# Substitutions in a minibinder against a polymerase nucleotidyl transferase domain

The target was a polymerase nucleotidyl transferase domain-containing protein from Pseudomonadota.

Target sequence: MKPSLLLQSRKKEILAVFGKYPLICNPRVFGSVSRGDDTENSDIDLLVDAKTGTTLLDLGGLQEELQKLLGIKVDLLTPDDISAHFRDKVLTEAVAL

Starting binder: PSEVERRAAELLRRVSRPGVDADEFKREVLAFLRGIPPPEELSPGELRALIELLRAFESVAERKGAPAGLIEFVRKQYEEELAR

This is the structural model for those sequences.
């Protein structure tokens, strides 16, 4: 199943997982899913906002939990993970879950 | 080769080692990508070399089970510039 269809069909479960991480919010997709050219082999590229107090363990735990839920590789990033030059382009491409 | 090409090649060799897991791969590559030049600052030869290196990073990421989405995004930006 394409990641775009999987995200749509499991949206409630995904949001429930995010509920466990109250300092992590505003999930968006970028990459092939946001462009509409994802394939069955595509990763899910997620962009989130991390409020003050969020740890690397929080972000890693969320990424791992989403990968287990979806059975697809999930790349979880914050805007700060992206160089300033490419950040605006990623943010413009990103689409809200 | 340019400085960024040399640094990319050195990093690629280092992160390709079996002892580098997916989390370390992601951390090292994100740090490198923070300093990678914008496409418009690069010559066509530099763009071609970096595109090839970024493809190799994507292959290593797949082998390690590491995320490659930002790598792919940057590579596509370089490819778009080269095509102009």
């Amino acid at each position: 199943m394409k990641p775009s269809l999987l995200l749509q069909s499991r949206k409630k479960e995904i949001l429930a997982v995010f509920g466990k991480y109250p300092l992590i919010c505003n999930p968006r997709v970028f990459g092939s899913v946001s462009r509409g050219d994802d394939t069955e082999n595509s990763d899910i590229d997620l962009l989130v906002d991390a409020k003050t107090g969020t740890t690397l363990l929080d972000l890693g735990g969320l990424q791992e939990e989403l990968q287990k839920l979806l059975g697809i590789k999930v790349d979880l990033l914050t805007p700060d993970d992206i160089s300033a030059h490419f950040r605006d382009k990623v943010l413009t491409e990103a689409v809200a879950l | 080769p340019s400085e960024v090409e040399r640094r990319a090649a050195e990093l690629l060799r280092r992160v390709s080692r079996p002892g580098v897991d997916a989390d370390e791969f992601k951390r090292e590559v994100l740090a490198f990508l923070r300093g990678i030049p914008p496409p418009e600052e690069l010559s066509p030869g530099e763009l071609r070399a970096l595109i090839e290196l970024l493809r190799a990073f994507e292959s290593v990421a797949e082998r390690k089970g590491a995320p490659a989405g930002l790598i792919e995004f940057v590579r596509k930006q370089y490819e778009e510039e080269l095509a102009r």

All structures and binding outcomes below were predicted, not measured.

## Design 1: Q77->D

Binder Q77, in helix 4, packed on target F86 and hydrogen-bonded to target K89. Given Q77->D, the variant was expected to bind about as well as the reference (the best design so far, here the starting binder), and was not kept. The aspartate contacted both residues and formed a salt bridge with K89, apparently an even trade.

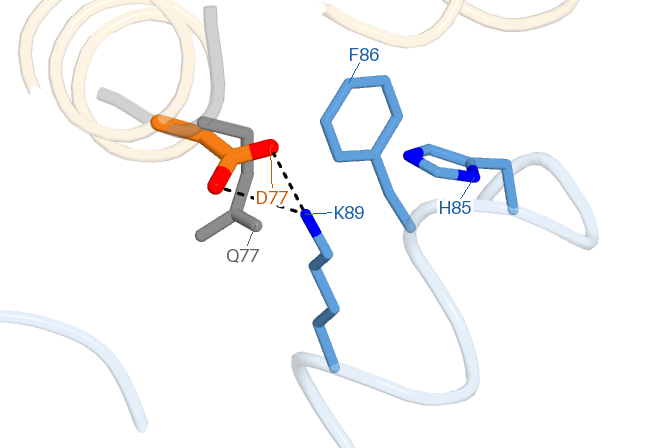
Q77->D with target H85, F86 and K89, the old side chain in gray, the new in orange and target residues in blue. Each close-up shows one of several predicted models, with close polar atoms joined by dashes; some don't hold up in repeat predictions, and the text doesn't count them.

## Design 2: E40->Y

Binder loop residue E40 had no steady target contact. With E40->Y in place, predicted binding was about unchanged, and the reference stood. The tyrosine reached target H85, but this presumably peripheral contact added little.

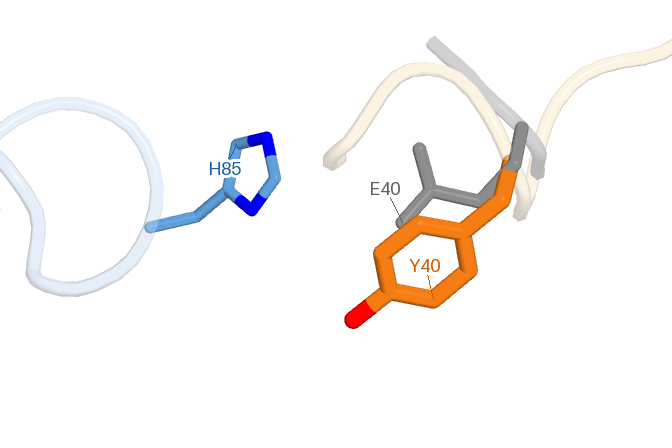
E40->Y with target H85.

## Design 3: V74->I

Binder V74, in helix 4, packed against target F86. The binder carrying V74->I outperformed the reference in predicted binding and replaced it. Isoleucine kept the same partner, and its extra carbon may have filled the space beside the aromatic ring more completely.

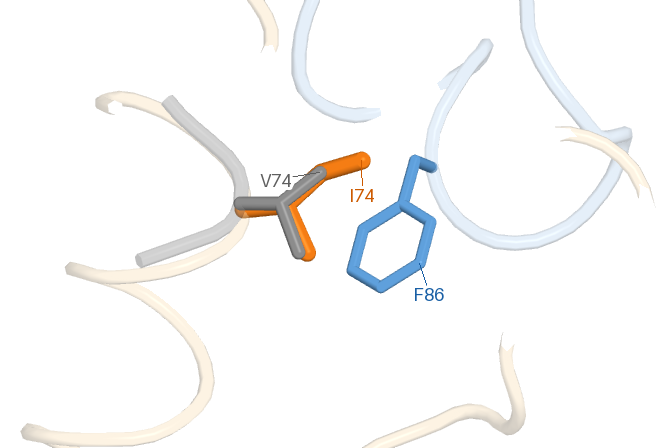
V74->I with target F86.

## Design 4: I36->V, E62->R, P67->Q

In the binder's loops, I36 packed on target F86 and made a backbone hydrogen bond to H85, while P67 lay against target D43 and D75. E62, in helix 3, grazed target K73. Together, the substitutions were likely a large setback and were dropped. No reliable binding pose emerged, so contacts could not identify the cause.

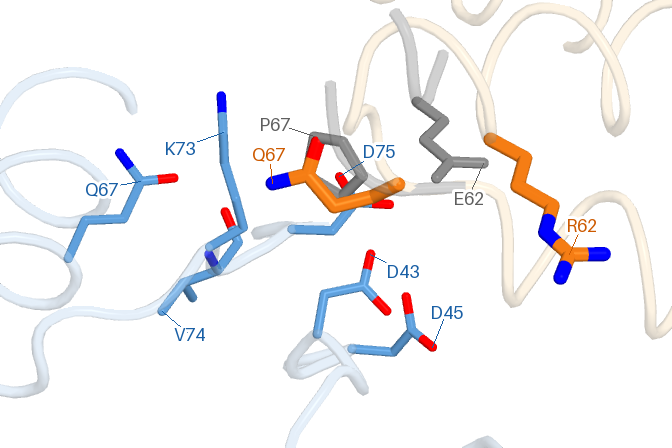
P67->Q and E62->R with target D43, K73 and D75.

## Design 5: P38->E, A66->M, G69->A

Binder loop residues P38 and A66 respectively packed on target H85 and brushed K73, while G69 in helix 4 just reached target D43 and D45. Given these substitutions, the variant was expected to fall far short of the reference. E38 retained target H85, M66 found no steady partner, and A69 packed on target F30 and D45. Binder A68 lost its backbone hydrogen bond to target D43. Altered loop shapes may have contributed, but no substitution was isolated.

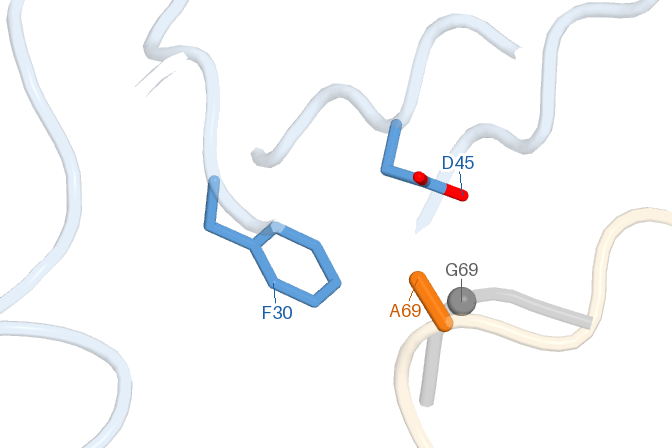
G69->A with target F30 and D45.

## Design 6: K26->R, I36->S, A66->V

Binder K26, in helix 2, formed a salt bridge with target D75 and hydrogen bonds to Q63 and the L76 backbone. Binder I36 contacted target H85 and F86, and A66 grazed target K73. With all three substitutions in place, the modelled target was engaged worse than by the reference. R26 lost only the Q63 bond, S36 merely brushed target S83 and F86, and V66 remained marginal. Binder L30 left target D81, although Y78 gained F86. Lost polar and hydrophobic contacts could both have mattered.

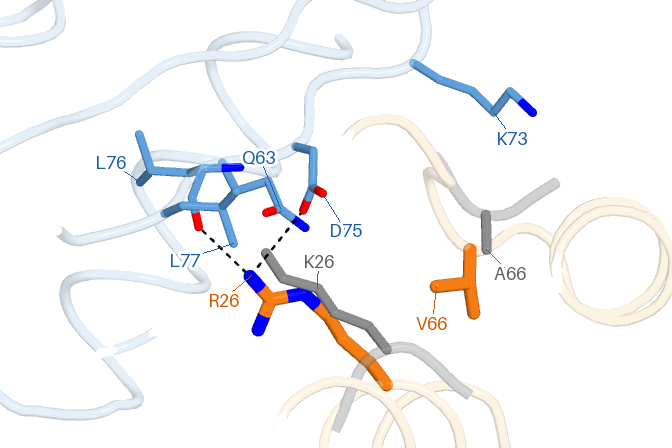
K26->R and A66->V with target Q63, K73, D75 and L76.

## Design 7: P67->G

Binder loop residue P67 rested on target D43 and D75. The binder carrying P67->G was predicted to outperform the reference and took its place. Glycine only skimmed target K73 and D75, and binder A68 lost its backbone bond to target D43. Contacts therefore did not explain the gain; glycine's backbone freedom may have relaxed the loop.

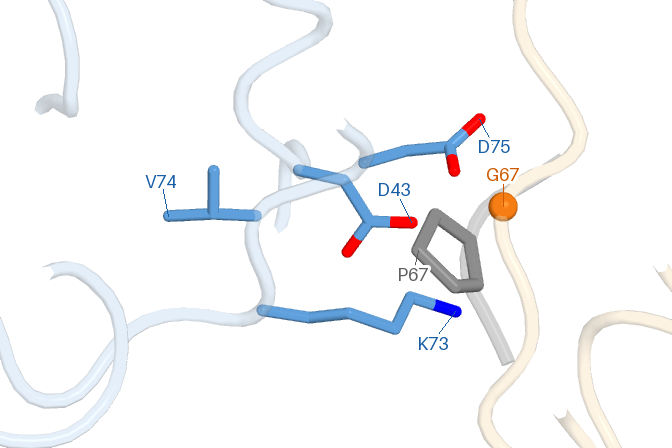
P67->G with target D43, K73 and D75.

## Design 8: R34->T, F73->M, I74->V

Binder R34, in helix 2, hydrogen-bonded to the target D80 backbone. In helix 4, F73 packed on target K89, V90 and E93, and I74 on F86. The combination was likely a major setback and was discarded. T34 barely reached target S83, M73 exchanged target K89 for F30, and V74 retained F86. Despite gains elsewhere, binder P39 left target F86, and hydrogen bonds to target K73 and K89 disappeared. Reversing the favorable V74->I plausibly accounted for part of the decline.

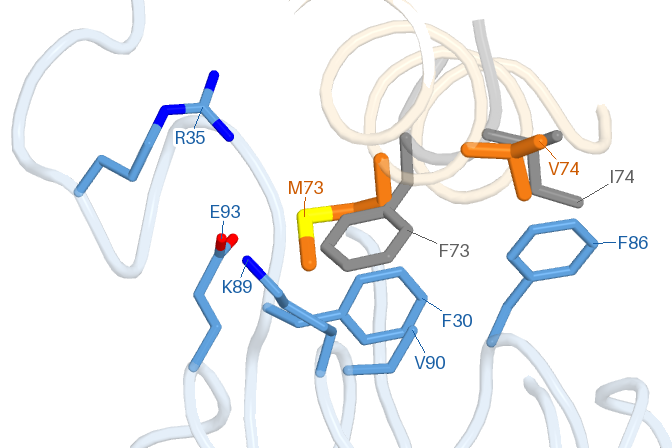
F73->M and I74->V with target F30, F86, K89, V90 and E93.

## Design 9: A66->Q

Binder A66 hydrogen-bonded through its backbone to target K73. Given A66->Q, the variant was expected to bind far worse than the reference. Glutamine scarcely touched K73, binder K26 lost its bonds to target Q63 and L76, and L30 left target L77. New contacts arose at target D75, D81 and S83, suggesting that the larger side chain had shifted the binder into a poorer position.

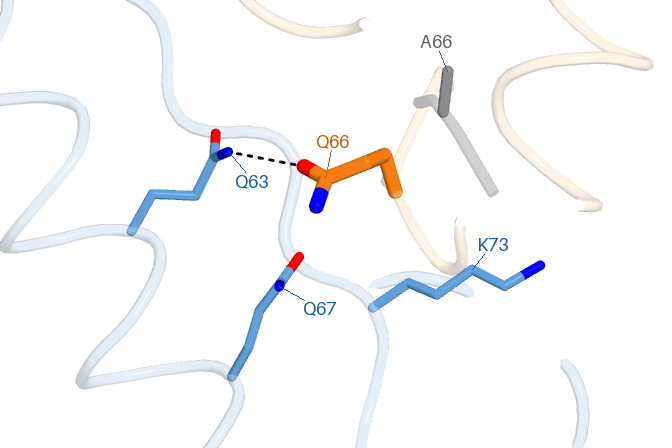
A66->Q with target Q63, Q67 and K73.

## Design 10: I36->V

Binder loop residue I36 packed on target F86. With I36->V in place, the target was predicted to be engaged about as well as by the reference, which was retained. Valine preserved the contact, so a smaller branched hydrophobic residue appeared sufficient.

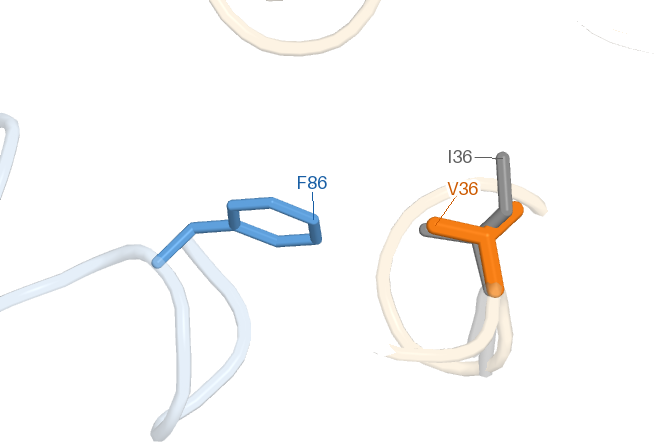
I36->V with target F86.

## Design 11: P39->L, L70->H, K76->Q

Binder loop residue P39 packed on target F86. In helix 4, L70 packed on target L77 and I82, and K76 sat near the like-charged target R35. The binder carrying all three substitutions greatly underperformed the reference in predicted binding. L39 made no steady contact, H70 kept target I82 but exchanged L77 for a bond to the S83 backbone, and Q76 grazed target R35. Binder A66 also lost its bond to target K73. Lost hydrophobic packing probably outweighed any relief of charge repulsion.

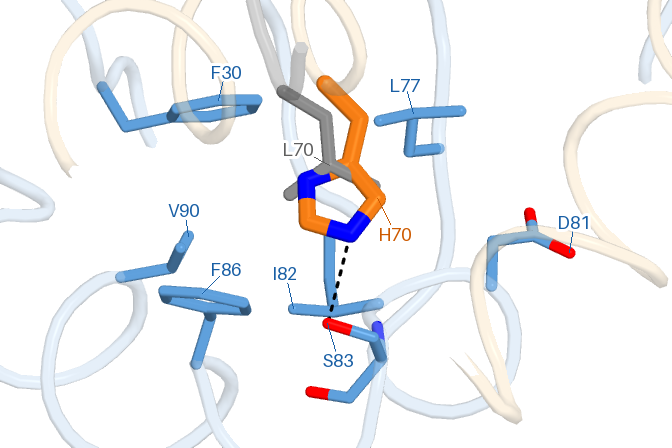
L70->H with target L77, I82 and S83.

## Design 12: R34->F

Binder R34 hydrogen-bonded to the target D80 backbone. R34->F was likely a setback and was not kept. Phenylalanine packed on target D81, I82 and S83, but the D80 bond and that from binder A66 to target K73 were lost. The rigid ring may have fitted this loop too poorly to compensate.

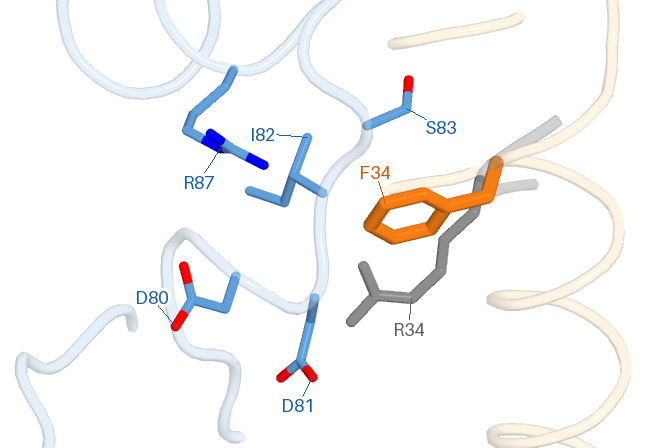
R34->F with target D80, D81, I82 and S83.

## Design 13: R34->L, I36->V, Q77->D

Binder R34 bonded to the target D80 backbone, I36 and Q77 packed on target F86, and Q77 also bonded to target K89. Given these substitutions, the variant was expected to surpass the reference, and it became the new one. L34 packed on target I82 and S83, V36 retained F86, and D77 formed a salt bridge with K89. Binder P39 gained target H85, and Y78 gained F86. The other two substitutions had been neutral alone, which pointed to leucine's hydrophobic fit, although a joint effect remained possible.

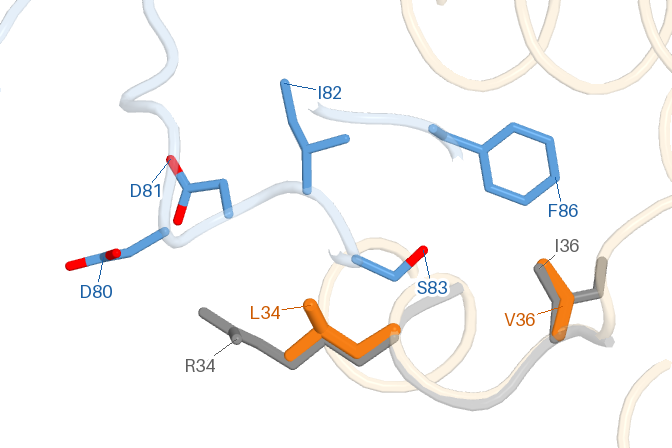
R34->L and I36->V with target D80, I82, S83 and F86.

## Design 14: F57->M

Binder F57, in helix 3, had no steady target contact. With F57->M in place, modelled binding was worse than for the reference. Methionine also lacked a partner, and binder G67 gained a backbone bond to target D75. The interface did not explain the decline, which may have reflected the binder's internal packing.

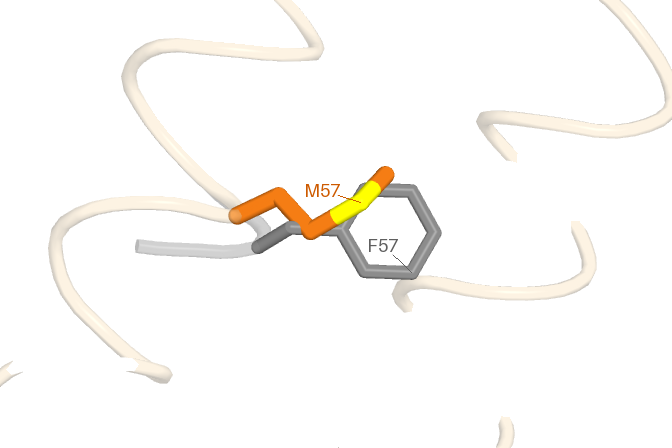
F57->M, with no target residue close enough to be drawn.

## Design 15: L34->W, P37->I, P38->E

Binder L34 packed on target I82 and S83, while loop residues P37 and P38 respectively brushed target F86 and packed on H85. The binder carrying these substitutions was predicted to underperform the reference by a wide margin. W34 additionally reached target F86, I37 had no steady partner, and E38 retained H85. Binder L70 and F73 gained contacts, but K26 lost target Q63 and L76, and L30 lost L77. Tryptophan's bulk or the loss of loop-stiffening prolines may have displaced helix 2.

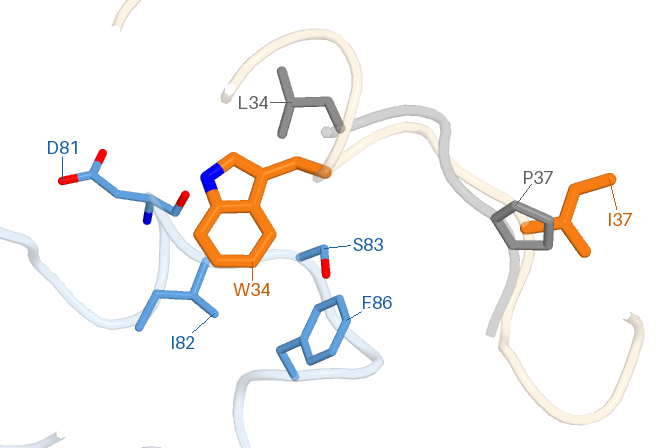
L34->W and P37->I with target I82, S83 and F86, the old binder overlaid on the new pose.

## Design 16: G69->R

Binder G69, in helix 4, lay just within reach of target F30, D45 and D75. G69->R was likely a severe setback and was dropped. The variant had no dependable pose. Although the nearby aspartates might have attracted arginine, there was probably no room for it.

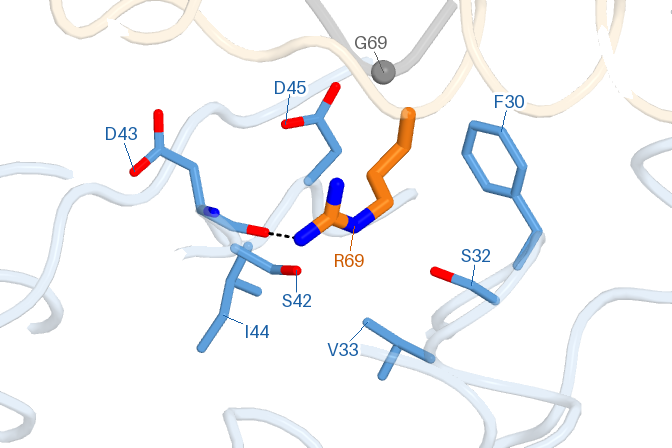
G69->R with target F30, D43 and D45.

## Design 17: A68->S

Binder loop residue A68 lightly touched target D43 and D75. Given A68->S, the variant was expected to roughly equal the reference, which stood. Serine made the same faint contacts, and its hydroxyl apparently found no useful partner.

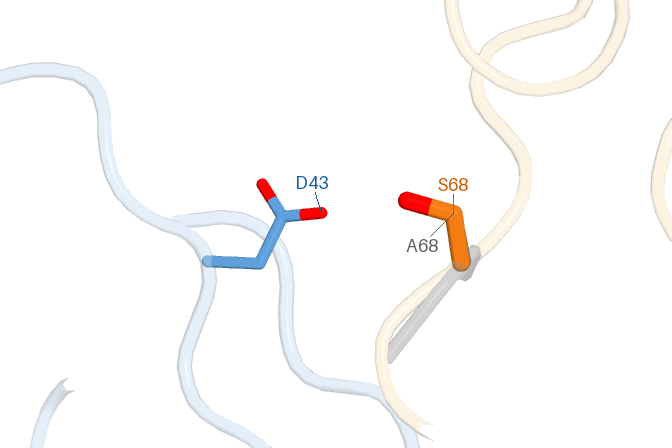
A68->S with target D43.

## Design 18: G67->N

Binder G67 skimmed target D43 and D75. With G67->N in place, the target was predicted to be engaged worse than by the reference. Asparagine packed on target D75 and hydrogen-bonded to the target V74 backbone. As with proline, more contact accompanied a poorer result, consistent with a loop that favored glycine's flexibility or small size.

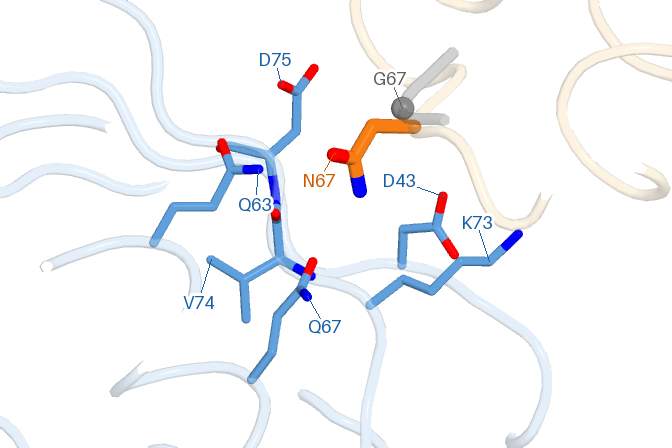
G67->N with target D43, V74 and D75.

## Design 19: L11->V, G69->A, K76->M

Binder L11, in helix 1, had no steady target contact, G69 grazed target F30, D45 and D75, and K76 lay near target R35. The binder carrying these substitutions about matched the reference in predicted binding and was not adopted. V11 still lacked a partner, A69 packed on target F30 and D45, and M76 packed on R35 without charge repulsion. Binder K26 lost its bond to target Q63, so gains and losses may have cancelled.

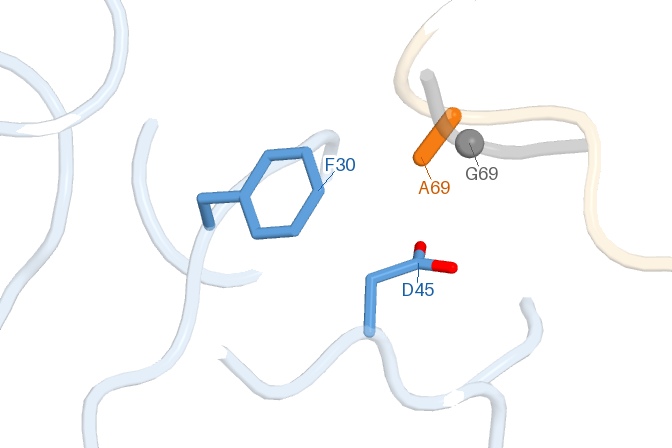
G69->A with target F30 and D45.

## Best design and what the target favored

Design 13 was best overall, combining R34->L, I36->V, P67->G, V74->I and Q77->D. Its interface was modelled confidently, and its predicted binding far exceeded that of the starting binder.

Final binder: PSEVERRAAELLRRVSRPGVDADEFKREVLAFLLGVPPPEELSPGELRALIELLRAFESVAERKGAGAGLIEFIRKDYEEELAR

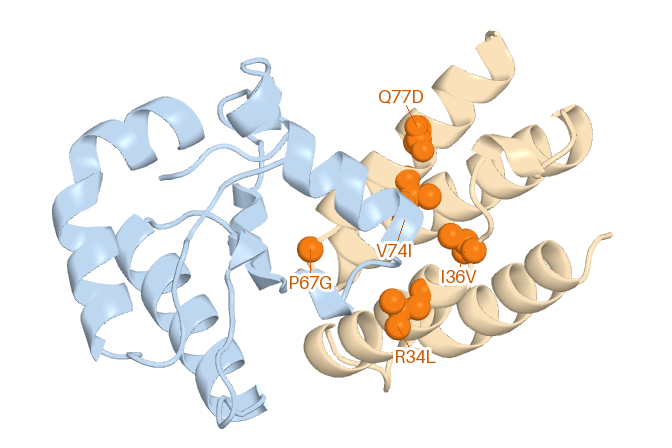
The final complex, with the target in pale blue, the binder in pale orange and side chains differing from the start as orange spheres.

The predictions favored hydrophobic coverage of target F86, with isoleucine at binder position 74 and valine or isoleucine at 36, supported by P39 and Y78. Binder leucines at 30, 34 and 70 covered target L77 and D81 to S83, while F73 lay on target K89, V90 and E93. Binder K26 supplied a positive charge for target D75 and bonds to Q63 and L76, and either aspartate or glutamine at 77 suited target K89. Replacements at 26, 70 and 73 were tested only in combinations, and 30 and 78 were never varied.

Near target D43, K73 and D75, the predictions favored small binder residues: alanine at 66, glycine at 67, alanine or serine at 68, and glycine or possibly alanine at 69. They disfavored long side chains there, aromatic residues at 34, methionine in place of F57 and, less certainly, replacing the prolines at 37 to 39. Added contacts alone did not reliably improve predicted binding.